Q: What surface does the binder cover?

A: The target is 2'-5' RNA ligase from Actinomycetes, and the sequence shown may be one domain of it. The binder, an 81-residue minibinder, covers a surface of mixed character. Several arginines give it strong positive charge, while valines, a tryptophan, a proline and a threonine offer less polar places to rest against. A loop rich in small and polar residues runs along one edge, and a few acidic residues lie among the basic ones. All structures and outcomes here are computed, not measured, so whether any of these designs really binds is unknown.

Target sequence: MVQSVELVLDARLDAGVREEWALLLEAGLPSQARHTGASNAPHVTLGVAGTVDESAERALADVHYGSSEPLRLGGLLVFPGRTSVVSRAVVPTAGLLEIHRSVDAALEGLPGRPPTTAPGAWTPHVTLARRLDAGQLAAALALLADRPRELVGTIRCGRRWDADARATWDVGTVA
Starting binder: GNEEALKELEKLKEQAEKLYEELVKSGSNDYSASYQADEVFDLLEDMDEVLSDDDDASEYYDLLLDFKDDLAYMEEKAKKR

Computed backbone of the complex, before any changes:
Amino acid sequence: MVQSVELVLDARLDAGVREEWALLLEAGLPSQARHTGASNAPHVTLGVAGTVDESAERALADVHYGSSEPLRLGGLLVFPGRTSVVSRAVVPTAGLLEIHRSVDAALEGLPGRPPTTAPGAWTPHVTLARRLDAGQLAAALALLADRPRELVGTIRCGRRWDADARATWDVGTVA
Amino acid sequence: GNEEALKELEKLKEQAEKLYEELVKSGSNDYSASYQADEVFDLLEDMDEVLSDDDDASEYYDLLLDFKDDLAYMEEKAKKR
């Protein structure tokens, strides 16, 4: 019963992130590349809700997911814990924050929305790997150290992810 | 077989969803619960990636054990906050 709205990367950014996934996997480290399903793609989570009703679906379809500013995947970002998550941070340009605010507005009033996806509290990122222990984290950072400081491209579209239906579909416009 | 592993993964997903909902409700008054909800959301996303391609049955058993360990840890962390 967890529903999300995501940004889908253009082909160049997608390929760049998948190269980083592959580097980790080939080194024997955790990587998002371990998932073989067709829906597995690099993305930025814009918003989350417990349910998305038909009114919210229509509002999400009307959001403009494009920006005149490039989409910039910045430096490495670590979410620490018993095991860690390594991501690329996404530079929070004014255009990106406007898209995020539009999605937040489309989800207004729905149950199950975590505070960390609210405007002002959101940390945009693209996940590279989960479940890294301390040694694996160090190895991952060393391996990724030679990668470009930023990966730059554009947004391809918005994407709805319905965990209950096991379905994804493109939403909104970028032009 | 493959159907048994998928059935068990669905049960784990339901457990994780319940934990997520509890943490989101608590998060309105507790940032620690909000950040724990993010961890459970990442786990749910991982589970849903696996469920999206049930033809990849050869990895289900190892992933299921990883998911069980992650959820058990997250449940224990939630009890201590």

Q: How does the starting design meet that surface?

A: It uses three helices. On helix 1, Glu10 forms a salt bridge with the target's Arg166, and Tyr20 rests on Val2. Helix 2 runs through the middle: Phe41 covers Val2 and Val48, Asp42 and Glu45 pair with Arg130, and Asp46 pairs with Arg131. On helix 3, Asp70 forms salt bridges with Arg82 and Arg131. Each trial below starts from the best design so far, and a substitution is kept only if the new design is predicted to bind better.

Q: In trial 1, what do Glu17Arg/Tyr20Asp do on helix 1?

A: Together they are predicted to weaken binding greatly, and the starting design stays in place. Before the change, Glu17 hydrogen-bonds to the backbone of the target's Met1 but sits near the like-charged Asp164, while Tyr20 packs against Val2. The model no longer places the changed binder reliably, so there are no new contacts to read. A likely factor is that a charged aspartate suits Val2 poorly, but the pair cannot be separated.

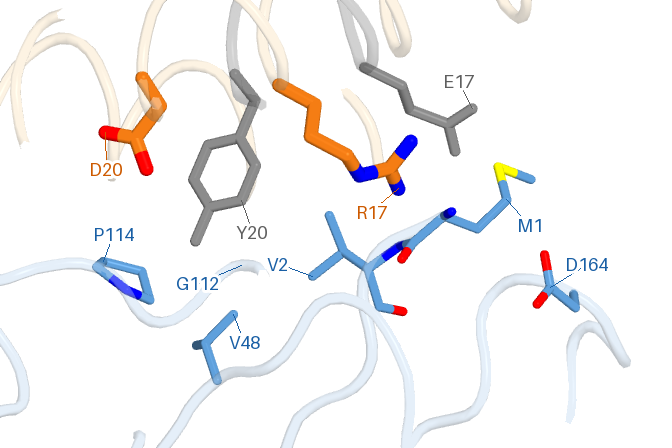
Trial 1, Glu17Arg/Tyr20Asp, with the old side chains in gray, the new ones in orange and target residues including Met1, Val2 and Asp164 in blue. Only one of the repeated predictions is pictured each time, with dashes for its possible hydrogen bonds; the text counts only contacts that most of the models share.

Q: Trial 2 makes Phe41Lys/Leu51Ile on helix 2. How does the design fare?

A: A loss is predicted, so neither substitution is kept. Phe41 touches the target's Val2 and Val48, whereas Lys41 keeps only Val48. Ile51 still rests on Arg166, as Leu51 did. Asp53 gains a hydrogen bond to the backbone of Gly37, but the binder's Lys13 now lies close to Arg166, which has the same charge. Swapping an aromatic ring for a charged chain beside valines probably costs something, though the trial does not isolate it.

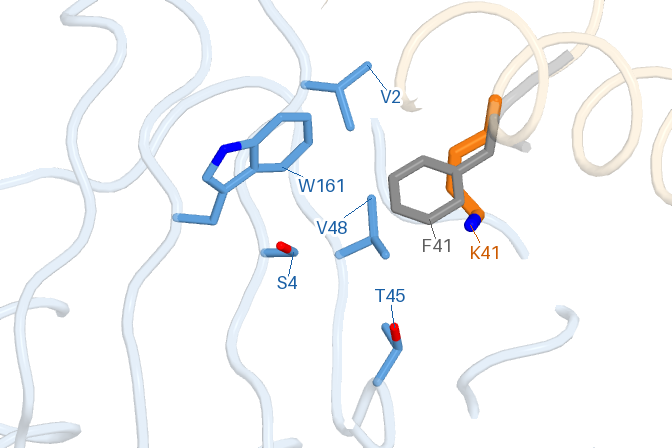
Trial 2, Phe41Lys, near the target's Val2, Val48 and Trp161.

Q: What follows from Leu51Phe/Ser52Glu, the neighboring pair in trial 3?

A: The pair is predicted to strengthen binding, and both substitutions are carried forward. Phe51 keeps the contact with the target's Arg166 that Leu51 had. Ser52 makes only slight contact with Ser39, while Glu52 hydrogen-bonds to both its side chain and its backbone. Elsewhere, Glu21 gains a hydrogen bond to the backbone of Met1, although Lys13 again sits near Arg166. The longer, polar Glu52 may help by reaching the loop, but the credit belongs to the pair.

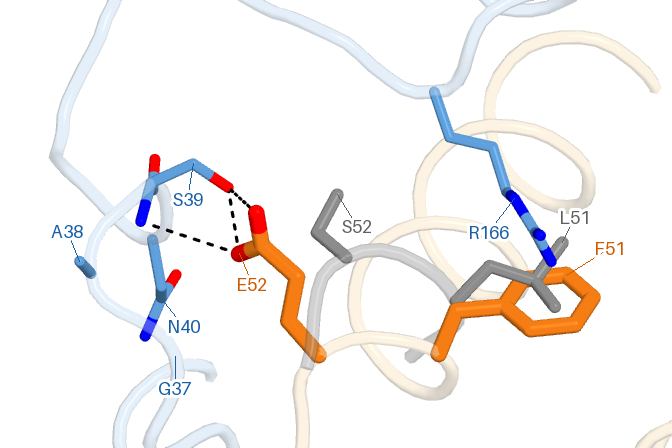
Trial 3, Leu51Phe/Ser52Glu, near the target's Gly37, Ala38, Ser39 and Arg166.

Q: Trial 4 tests Phe41Tyr/Glu49Asp on helix 2. What changes?

A: Hardly anything in predicted binding, so the best design so far stands. In that design Phe41 packs on the target's Val2, Thr45, Val48 and Trp161; Tyr41 keeps just the two valines. Asp49 retains Glu49's hydrogen bond to Gln32, its packing on His35 and its salt bridge with Arg130, but gives up the hydrogen bond to His35. A backbone hydrogen bond from Asp54 to Thr36 also goes. Both replacements resemble the originals, which may be why the result holds level.

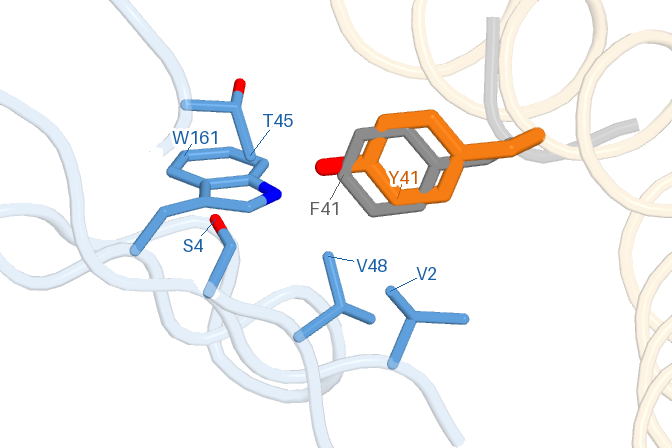
Trial 4, Phe41Tyr, near the target's Val2, Thr45, Val48 and Trp161.

Q: What happens in trial 5, with Asp48Tyr on helix 2 and Asp69Asn on helix 3?

A: A large loss is predicted, and the pair is dropped. Asp48 hydrogen-bonds to the target's Trp161 and lies against both that residue and Arg166. Asp69 makes a backbone hydrogen bond to Arg82. With the two changes the binder has no dependable modelled position, so the new contacts are unknown. Each substitution removes a negative charge near an arginine, a plausible cost, but the blame cannot be divided.

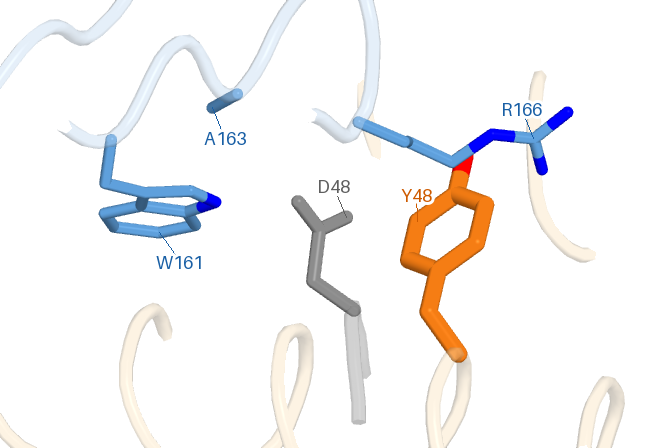
Trial 5, Asp48Tyr, with the variant laid onto the earlier design's pose near the target's Trp161, Ala163 and Arg166.

Q: Trial 6 makes one substitution, Asp38Phe on helix 2. Does the ring find a place?

A: It finds contacts, yet it is predicted to weaken binding, so Asp38 stays. Asp38 hydrogen-bonds to the target's Thr116 and packs on it; Phe38 turns to Phe79 and His125 instead. Tyr20 gains a hydrogen bond to the backbone of Gly112. Against that, Glu21 loses Met1, Tyr35 loses Thr116 and Asp46 loses its hydrogen bond to His35. The likely reason is that a nonpolar ring cannot replace the hydrogen bond to Thr116.

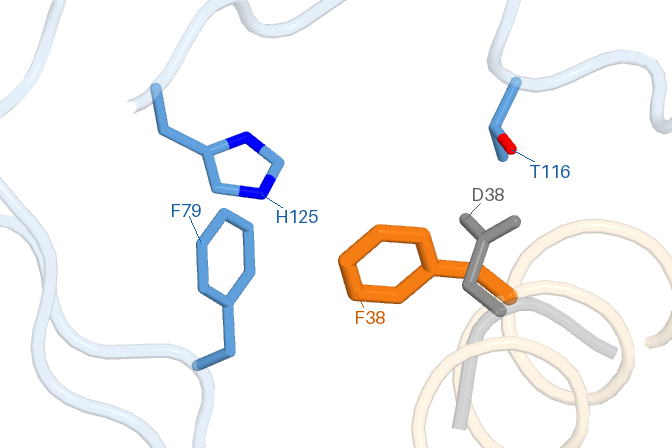
Trial 6, Asp38Phe, near the target's Phe79, Thr116 and His125.

Q: How do Phe51Glu on helix 2 and Asp70Tyr on helix 3 behave in trial 7?

A: Binding is predicted to become much weaker, and both are rejected. Phe51 rests on the target's Arg166, but Glu51 settles on nothing, despite its opposite charge. Asp70 holds salt bridges with Arg82 and Arg131; Tyr70 merely packs on Arg82. Contacts from Ser34 to Pro115, Glu52 to the Ser39 backbone and Asp53 to His35 disappear too. Losing the charge pairing at position 70 probably hurts, though its share is not isolated.

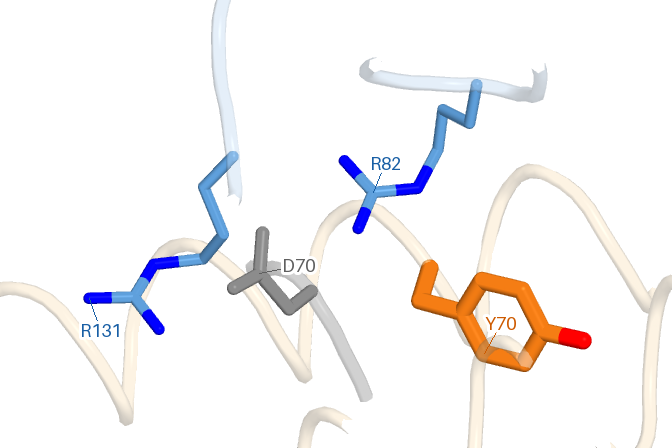
Trial 7, Asp70Tyr, near the target's Arg82 and Arg131.

Q: In trial 8, Glu49Tyr stands alone on helix 2. What does it do?

A: It is predicted to strengthen binding and joins the best design so far. Glu49 has hydrogen bonds to the target's Gln32 and His35 and a salt bridge with Arg130. Tyr49 gives these up and packs across His35, Ser39, Asn40 and Trp161. Asp46 now forms a salt bridge with Arg130, and Glu52 packs on Ser39. The broad aromatic side chain probably suits this patch, with Asp46 still answering the arginine's charge.

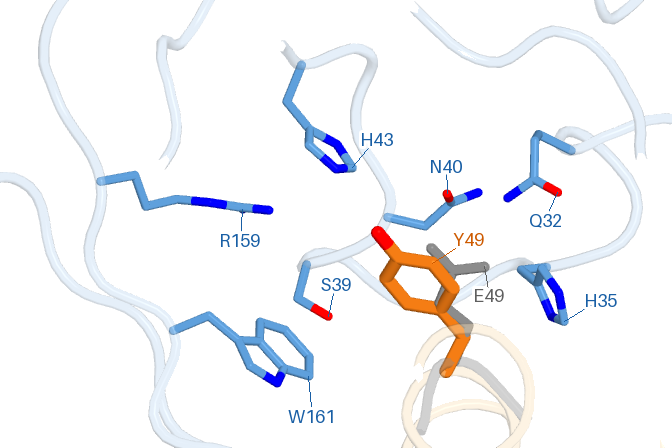
Trial 8, Glu49Tyr, near the target's His35, Ser39, Asn40 and Trp161.

Q: Trial 9 places another tyrosine on helix 2, through Glu39Tyr. What is the effect?

A: A loss is predicted, so Glu39 is retained. Glu39 has only a marginal contact with the target's Pro80, and Tyr39 packs on Gly81. Asp42 gains a backbone hydrogen bond to Arg130, while Asp53 and Asp55 form salt bridges with Arg34. In exchange, Asp46 loses its salt bridge with Arg130 and Glu52 its packing on Ser39. These mixed contacts do not clearly explain the outcome; losing a negative charge on a basic surface may contribute.

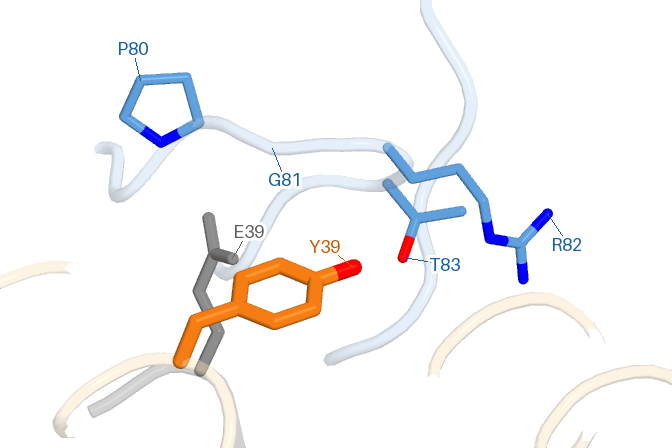
Trial 9, Glu39Tyr, near the target's Pro80, Gly81, Arg82 and Thr83.

Q: What do Asp55Glu, in a loop, and Asp69Ser, on helix 3, bring in trial 10?

A: Predicted binding stays about level, and the substitutions are not kept. Asp55 has no lasting contact, whereas Glu55 forms a salt bridge with the target's Arg34, as Asp53 now does. At position 69, aspartate and serine alike only graze Arg82. Why the added salt bridges bring no predicted gain is not clear from the contacts.

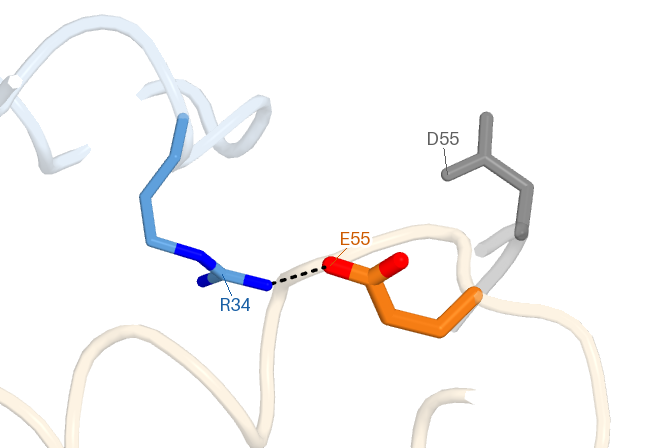
Trial 10, Asp55Glu, with the old binder laid onto the new pose near the target's Arg34.

Q: Trial 11 combines Glu45Gln on helix 2 with Asp53Thr in the following loop. Where does that lead?

A: To a predicted gain, and both are carried forward. Glu45 hydrogen-bonds to the target's His43 and pairs with Arg130, but sits near the like-charged Glu6. Gln45 hydrogen-bonds to both Glu6 and His43 and packs on Trp161, without the salt bridge. Thr53 packs on Thr36, replacing Asp53's hydrogen bonds to His35 and to the backbone of Thr36 and Gly37. Removing the repulsion from Glu6 is a likely benefit, though the two changes come together.

Other contacts shift as well: Lys13 reaches Ala163, Ser34 hydrogen-bonds to Thr116 and Phe41 touches Ser4, while Asp42 loses its salt bridge with Arg130.

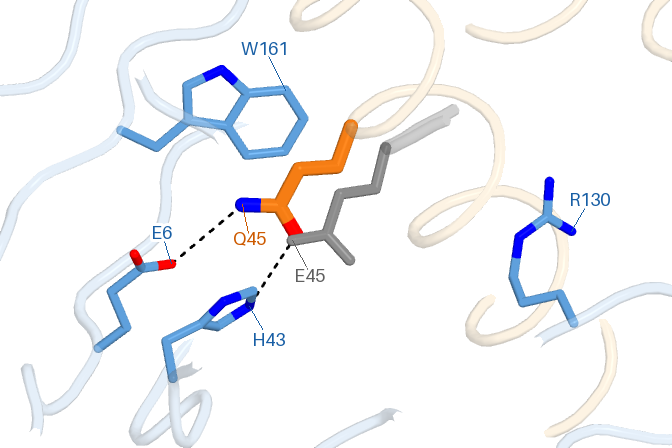
Trial 11, Glu45Gln, near the target's Glu6, His43, Arg130 and Trp161.

Q: What does Ser28Ile, at the end of helix 1, change in trial 12?

A: Predicted binding is essentially unchanged, so Ser28 remains. Serine and isoleucine both make only a faint contact with the target's Pro115, and Lys13 no longer packs on Ala163. With so little contact at position 28, a change of side chain probably has little to act on.

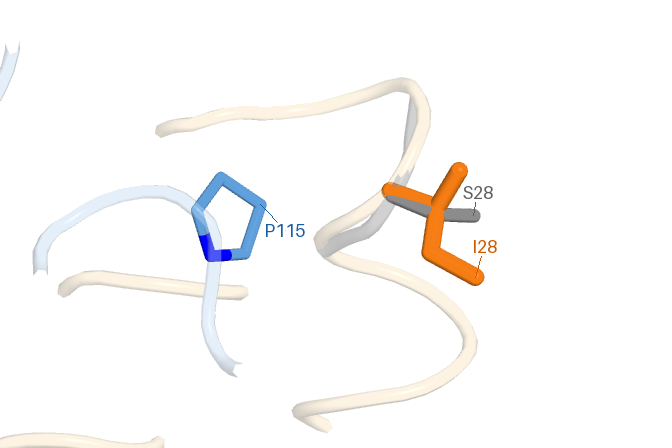
Trial 12, Ser28Ile, near the target's Pro115.

Q: Trial 13 joins Lys13Met on helix 1 to Asp38Phe on helix 2. How does the pair do?

A: It is predicted to weaken binding sharply, and the best design so far is unchanged. Lys13 hydrogen-bonds to the backbone of the target's Ala163 and packs on that residue, despite its like charge near Arg166. Met13 only skims Arg166. Phe38 trades the hydrogen bond to Thr116 for packing on His125, and Tyr31 loses Pro115, Thr116 and Ala121. Glu17 and Tyr20 pick up new contacts, which evidently do not compensate. The lost hydrogen bonds are a probable factor, with neither substitution singled out.

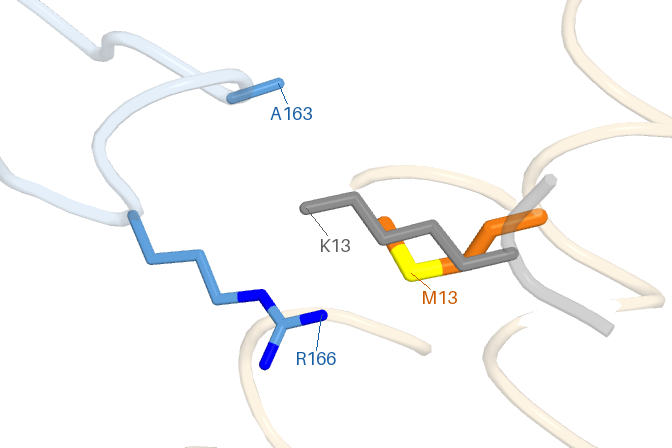
Trial 13, Lys13Met, near the target's Ala163 and Arg166.

Q: In trial 14, what comes of Asp46Glu on helix 2 and Tyr73Trp on helix 3?

A: No real change is predicted, and neither is adopted. Asp46 pairs with the target's Arg130 and hydrogen-bonds to Gln32 and His35. Glu46 keeps His35, packs on Arg130 and moves its salt bridge to Arg131. Trp73 packs on Arg82 just as Tyr73 did. Asp42 regains a salt bridge with Arg130, but Asp66 loses one with Arg131. Keeping the charge at 46 and an aromatic ring at 73 may explain the level result.

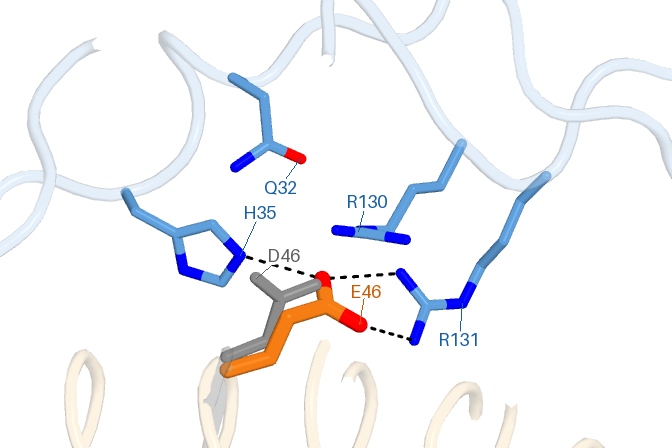
Trial 14, Asp46Glu, near the target's Gln32, His35, Arg130 and Arg131.

Q: Trial 15 makes Tyr20Phe on helix 1 alongside Tyr73Trp on helix 3. Does either new ring matter?

A: Together they leave predicted binding much as it was, so both tyrosines stay. Phe20 keeps the contact with the target's Val2 and adds Pro114. Trp73 remains packed on Arg82. Each position keeps an aromatic side chain, a plausible reason for the small effect.

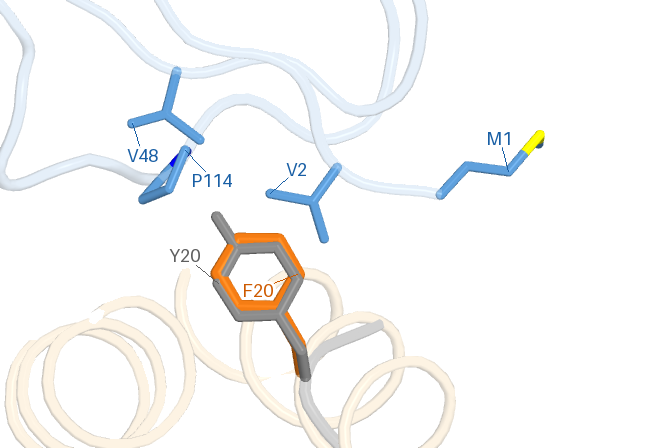
Trial 15, Tyr20Phe, near the target's Met1, Val2, Val48 and Pro114.

Q: What do Ser28Tyr on helix 1 and Asp46Glu on helix 2 do in trial 16?

A: The prediction is again roughly even, and the pair is set aside. Tyr28 packs on the target's Pro115 and hydrogen-bonds to the backbone of Arg113, far more than Ser28 manages. Glu46 once more exchanges Arg130 for Arg131 as its salt-bridge partner and loses Gln32. Lys13 leaves Ala163, and Gln45 loses its hydrogen bond to His43. Those losses may offset what Tyr28 adds.

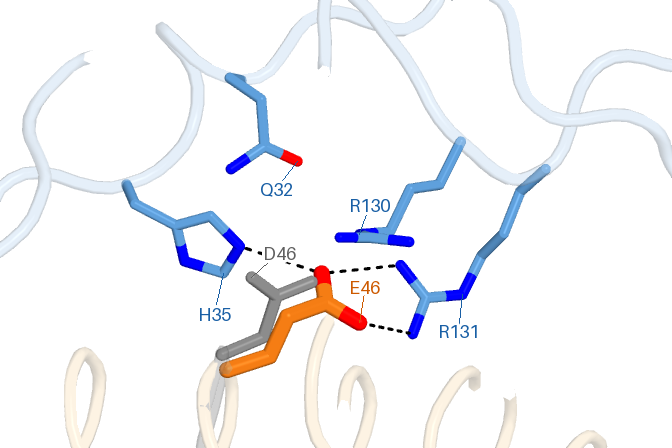
Trial 16, Asp46Glu, near the target's Gln32, His35, Arg130 and Arg131.

Q: How do Glu39Tyr on helix 2 and Tyr73Trp on helix 3 fare in trial 17?

A: The pair is predicted to weaken binding, and it is not kept. Glu39 has no lasting contact, while Tyr39 hydrogen-bonds to the target's Thr83 and Arg131. Trp73 still packs on Arg82. Lys13 loses Ala163, and Tyr31 loses Pro115 and Thr116. Glu39Tyr alone also gives a predicted loss in trial 9, so it is the likelier cause, although its new hydrogen bonds do not show why.

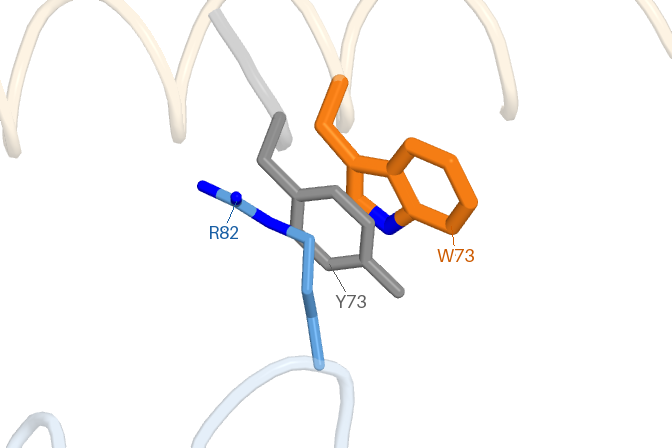
Trial 17, Tyr73Trp, near the target's Arg82.

Q: Which design is the overall best?

A: It is the one from trial 11, carrying Glu45Gln, Tyr49 in place of Glu49, Leu51Phe, Ser52Glu and Asp53Thr. Its binding is predicted to be far stronger than that of the starting design.

Final binder: GNEEALKELEKLKEQAEKLYEELVKSGSNDYSASYQADEVFDLLQDMDYVFETDDDASEYYDLLLDFKDDLAYMEEKAKKR

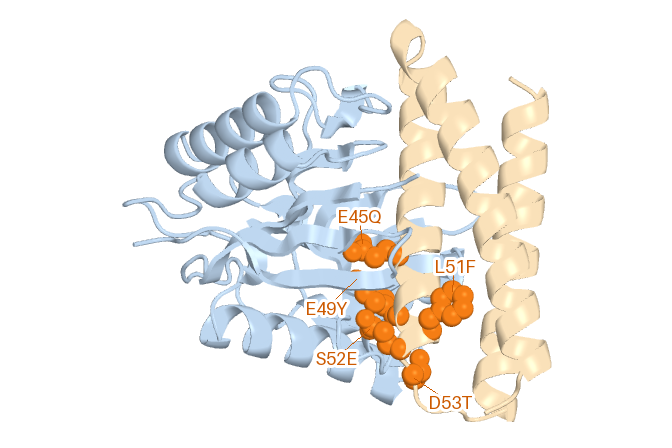
The whole final complex, with the target in pale blue, the binder in pale orange and the side chains that differ from the start as orange spheres.

Q: What does this target want from a binder?

A: The predictions favor a helix 2 that matches each part of the surface in turn. Position 41 favors an aromatic side chain over the target's Val2 and Val48: tyrosine holds level, while lysine appears in a losing pair. Position 49 favors tyrosine across His35, Ser39 and Asn40, the clearest lesson because that substitution was tried alone. Glutamine at 45, near Glu6, and glutamate at 52, near Ser39, both belong to winning pairs, so their separate shares are uncertain. So is that of phenylalanine at 51, though glutamate there falls in a losing pair.

Around the arginines, acidic side chains seem worth keeping. Position 46 accepts aspartate or glutamate, and Asp70 pairs with Arg82, Arg130 and Arg131 in the final model. Asp48, beside Trp161 and Arg166, is best left alone, with the doubt that its only replacement came in a pair. Position 38 favors a polar residue that can hydrogen-bond to Thr116, since phenylalanine there fails alone and in company.

On the outer helices, positions 20 and 73 favor aromatic residues, and position 28 is tolerant. What to avoid is a charged residue against the valines, or a bulky ring where a polar contact already serves. Nor does a new contact guarantee a gain: Tyr39 finds partners both times and is still predicted to cost binding.